The target is a fungal NTF2-related export protein: MANSLKEHVDTSSKGADAFVGIYYQLFDTQRPVLNRVYRDTSAILWNGNAFNGIGPFSEFYNKLSSSEHTVNAYDCHPLPTSTAPGTPGSMILNVSGTVKYSNESSARHFSQSFILSPDPTNGSFYVWSDCFRFV

The starting antibody Fv, numbered sequentially along each chain, is: VH: EVQLVQSGAEVKKPGSSVKVSCKASGGTFRNYTISWVRQAPGQGLEWMGVIIPVFGTTNYAQKFQGRVTITADESTSTAYMELSSLRSEDTAVYYCARGILWLTWYSVIDYWGQGTLVTVSS VL: NFMLTQPHSVSESPGKTVTISCTRSSGSIGDDYYQWYQQRPGSAPTTVIYDDIYRPSGVPDRFSGSIDSSSNSASLTISGLKTEDEADYYCQSFDSSTNSFVFGGGTKLTVL

None of these antibodies has been made or assayed; their structures and binding effects are all predictions.

Round 1 makes the light-chain change N99->D in CDR-L3, and the modelled interaction gets much weaker. In the parent, here the starting design, this asparagine hydrogen-bonds to and rests against N122 in a target loop. Aspartate has a similar shape but is charged and cannot donate a side-chain hydrogen bond, which may matter, although the variant has no reliable pose.

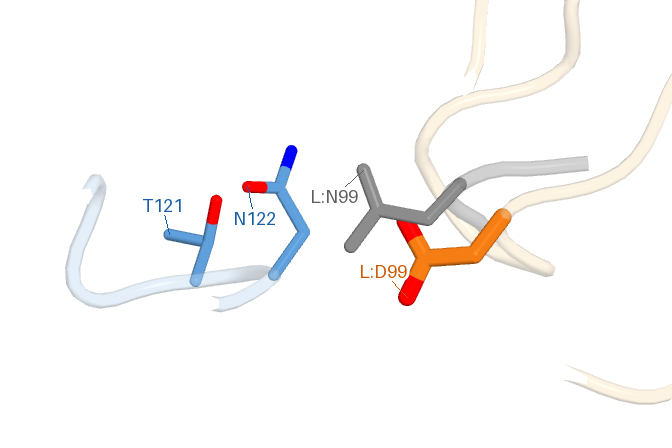
Light-chain N99->D near target T121 and N122, with the old side chain gray, the new one orange and target residues blue. These views use one predicted model apiece and draw its polar contacts as dashes; a bond that most other predictions lack is treated as absent in the text.

Round 2 tries heavy-chain W102->M in CDR-H3, which is predicted to diminish binding sharply. The tryptophan lies against the target's helical G15, A18 and F19 and its strand residue F125. A long, flexible methionine may settle poorly there, but the complex is too uncertain to tell.

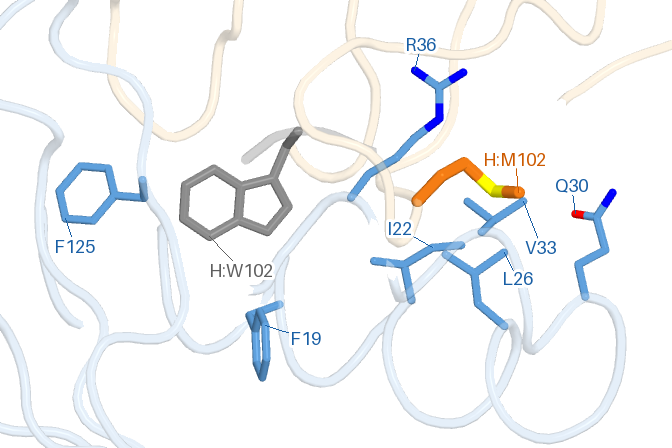
Heavy-chain W102->M laid onto the parent's pose, near target F19, I22 and F125.

In round 3, heavy-chain L103->F scores far below the parent in predicted binding. This CDR-H3 leucine touches target F19, V37, F125 and Y126, and its backbone hydrogen-bonds to that of F125. Phenylalanine keeps the bond and the packing with F19 and F125 but loses V37 and Y126, while heavy-chain R30 stops packing against target D17. The flat ring seems to fit less well than a branched chain.

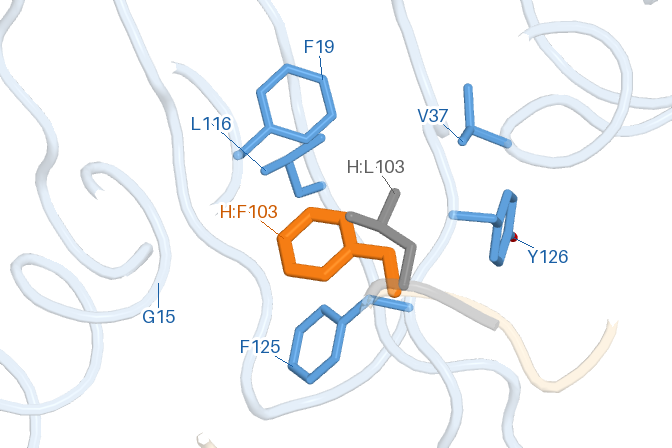
Heavy-chain L103->F among target F19, V37, F125 and Y126.

With heavy-chain L101->V, the round 4 variant is expected to be a much weaker binder. The CDR-H3 leucine reaches a hydrophobic patch formed by the target's helical L26, V33 and V37. Valine may be too short to span it, though no dependable pose confirms this.

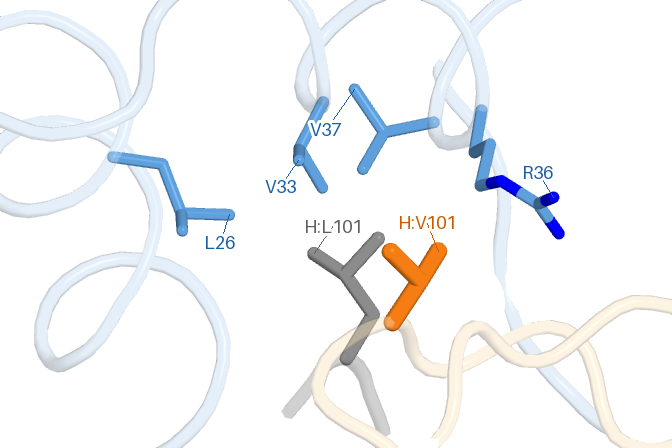
Heavy-chain L101->V beside target L26, V33 and V37.

Round 5 changes its neighbour, heavy-chain I100->Y, and the antibody is predicted to bind far more weakly. Isoleucine meets the same patch at target L26 and V33. The variant cannot be placed with confidence; perhaps a larger ring with a polar tip is hard to accommodate.

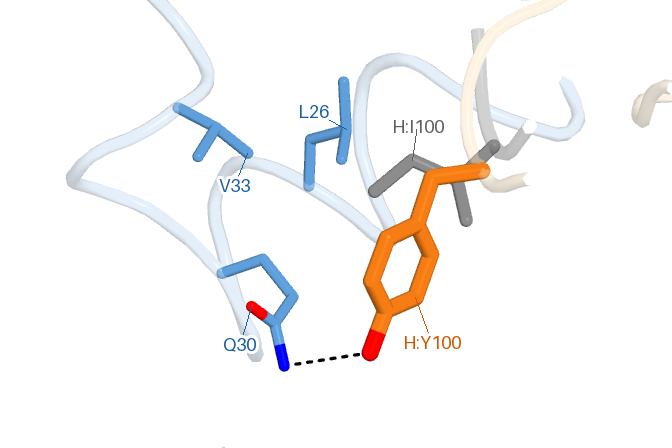
Heavy-chain I100->Y beside target L26, Q30 and V33.

Heavy-chain W105->S, in round 6, greatly weakens the modelled interaction. This CDR-H3 tryptophan leans on target N122 and hydrogen-bonds to its backbone. Serine probably lacks the reach to do both, but its contacts remain uncertain.

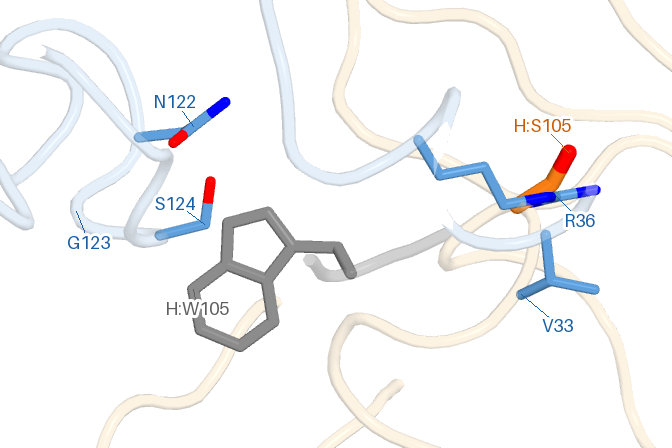
Heavy-chain W105->S overlaid on the parent's pose, near target N122, G123 and S124.

Round 7 introduces heavy-chain V108->W, and predicted binding falls steeply. The CDR-H3 valine sits against target R36, a helical residue that also forms a hydrogen bond with light-chain Q35 and a salt bridge with light-chain D51. Tryptophan could crowd this arrangement, an inference drawn from the parent because the variant's pose is unreliable.

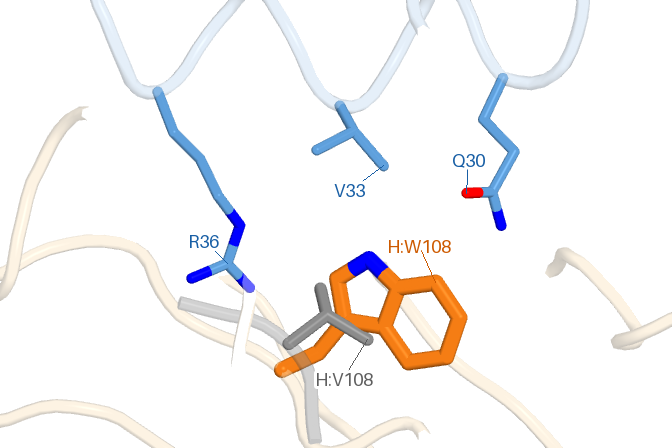
Heavy-chain V108->W laid onto the parent's pose, near target Q30, V33 and R36.

In round 8, heavy-chain T104->S is expected to give a far weaker binder. The CDR-H3 threonine only grazes target R36, S124 and F125, and the serine variant yields no trustworthy complex. These contacts do not explain why losing a methyl group costs so much.

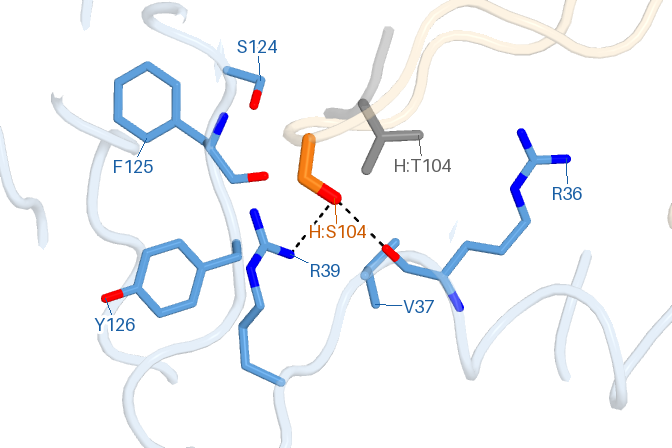
Heavy-chain T104->S near target R36, S124 and F125.

Round 9 moves to CDR-H1 with heavy-chain Y32->S, which is predicted to diminish binding greatly. Tyrosine covers I22 on a target helix. Small, polar serine would presumably give up that hydrophobic contact, although its placement is unresolved.

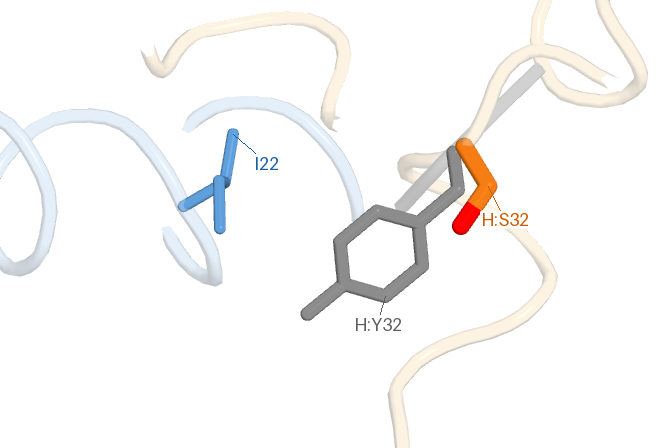
Heavy-chain Y32->S overlaid on the parent's pose, beside target I22.

Light-chain Y33->W follows in round 10, and the modelled interaction gets far weaker. This CDR-L1 tyrosine rests against target R36. Tryptophan is also aromatic, yet gives no convincing pose, suggesting that ring size or the hydroxyl matters here.

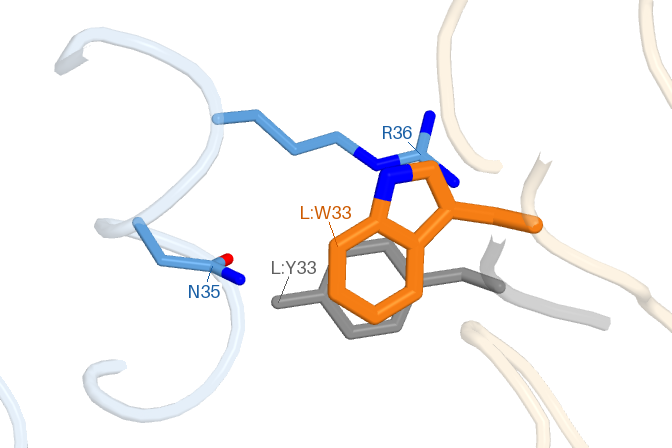
Light-chain Y33->W beside target N35 and R36.

The round 11 variant, heavy-chain V54->I in CDR-H2, is predicted to bind much more weakly. Valine nestles against the target's helical K14 and A18. There may be no room for an extra carbon, but without a reliable structure that remains a guess.

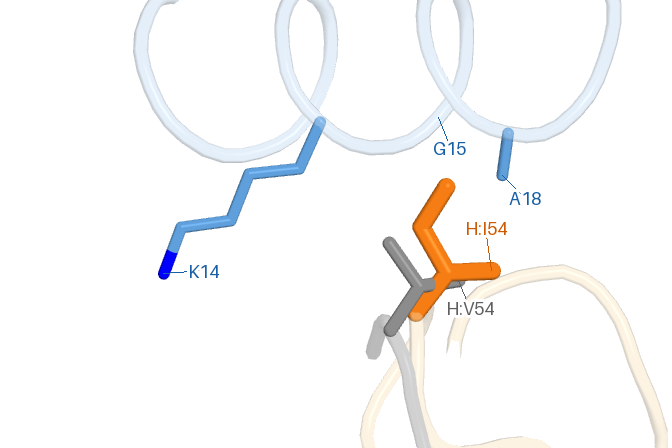
Heavy-chain V54->I laid onto the parent's pose, near target K14, G15 and A18.

Round 12 makes heavy-chain Y106->N in CDR-H3, and the modelled interaction gets stronger. Tyrosine hydrogen-bonds to target R36 only through its backbone. Asparagine keeps that bond and adds one from its side chain, plausibly because its amide oxygen is a good acceptor for arginine. This variant becomes the parent.

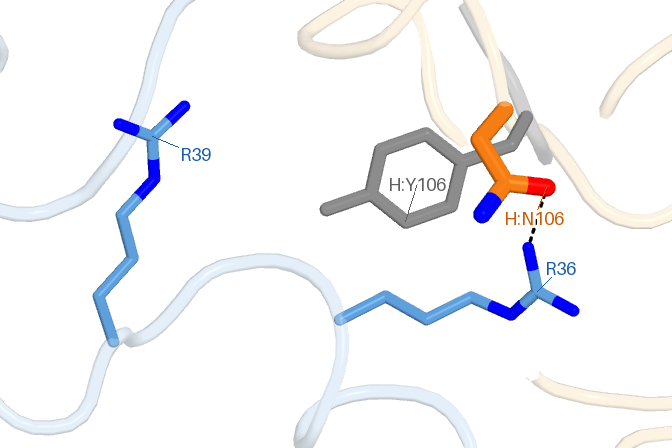
Heavy-chain Y106->N beside target R36 and R39.

Round 13 adds heavy-chain S107->D, leaving predicted binding essentially unchanged. The CDR-H3 serine only brushes target R36; aspartate hydrogen-bonds to it through the backbone, with no salt bridge despite the opposite charges. Meanwhile, heavy-chain L101 gains contact with target V33 and loses L26 and V37. The gains and losses may cancel, and the change is not carried forward.

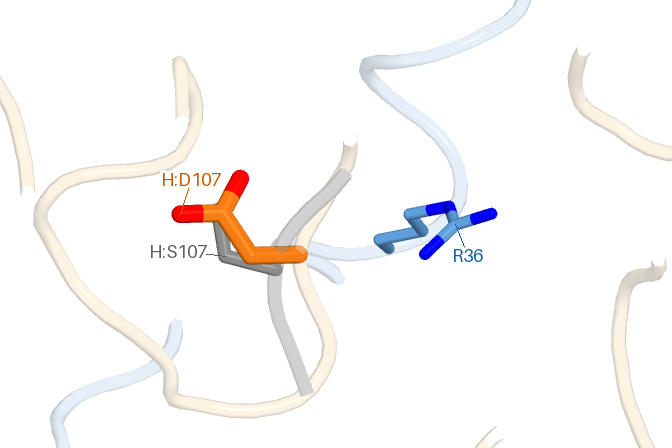
Heavy-chain S107->D beside target R36.

In round 14, heavy-chain W102->A is predicted to boost binding. Of the tryptophan's contacts with target G15, A18, F19 and F125, alanine retains only A18. Heavy-chain L103 now meets target G15 while leaving V37 and Y126, and heavy-chain L101 loses target L26. The backbone of heavy-chain W105 gains a hydrogen bond to target S124. A very small residue may let CDR-H3 reseat against the target strand in a way that the longer methionine does not. The change joins Y106->N in the parent.

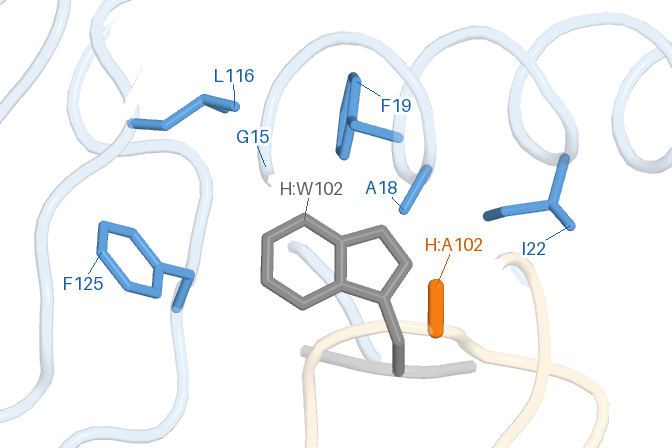
Heavy-chain W102->A among target G15, A18, F19 and F125.

Round 15 tries heavy-chain F55->H in CDR-H2, and the result is expected to be a much weaker binder. Phenylalanine contacts the target's helical T11 and G15 along with F125 on the strand. The smaller, more polar histidine may suit this largely nonpolar spot poorly, though its pose is uncertain. The parent stays as it is.

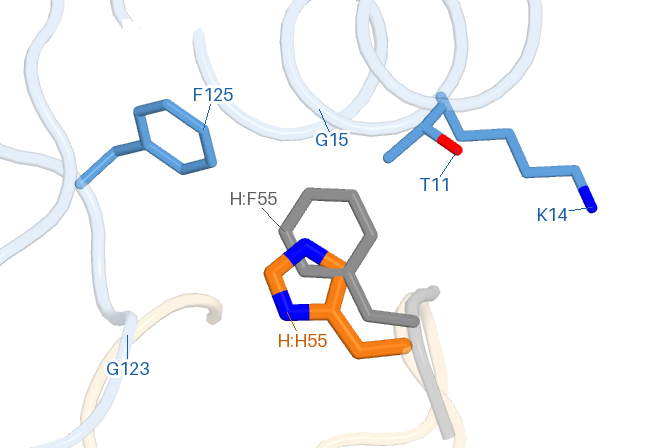
Heavy-chain F55->H near target T11, G15 and F125.

The best design carries heavy-chain W102->A/Y106->N, has a confidently modelled interface and is predicted to bind far more tightly than the start: VH: EVQLVQSGAEVKKPGSSVKVSCKASGGTFRNYTISWVRQAPGQGLEWMGVIIPVFGTTNYAQKFQGRVTITADESTSTAYMELSSLRSEDTAVYYCARGILALTWNSVIDYWGQGTLVTVSS VL: NFMLTQPHSVSESPGKTVTISCTRSSGSIGDDYYQWYQQRPGSAPTTVIYDDIYRPSGVPDRFSGSIDSSSNSASLTISGLKTEDEADYYCQSFDSSTNSFVFGGGTKLTVL

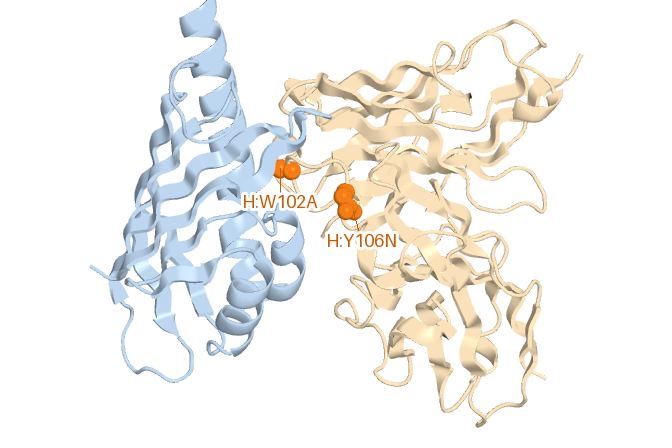
The final complex, with the target pale blue, the antibody pale orange and the side chains of heavy-chain W102->A/Y106->N as orange spheres.

Against this target, the predictions favor a binder that surrounds R36. Heavy-chain N106 and light-chain Q35 offer it amides, light-chain D51 supplies a negative charge, and heavy-chain L101 and V108 join light-chain Y33 in packing against it. Along target S124 and F125, they favor hydrogen bonds from heavy-chain L103, T104 and W105, with a small alanine at position 102. Target N122 is held by the ring of heavy-chain W105 and the neutral amide of light-chain N99. The helical surfaces suit hydrophobic side chains of particular sizes: heavy-chain V54, F55 and I100.

The predictions disfavor added bulk at heavy-chain 54, 100, 103 and 108 or light-chain 33, and trimming at heavy-chain 32, 101, 104 and 105. They also argue against methionine at heavy-chain 102, histidine at heavy-chain 55 and aspartate at light-chain 99. Even changes that look conservative can carry a large predicted cost, so each side chain is best judged by how it fits together with the rest of its loop.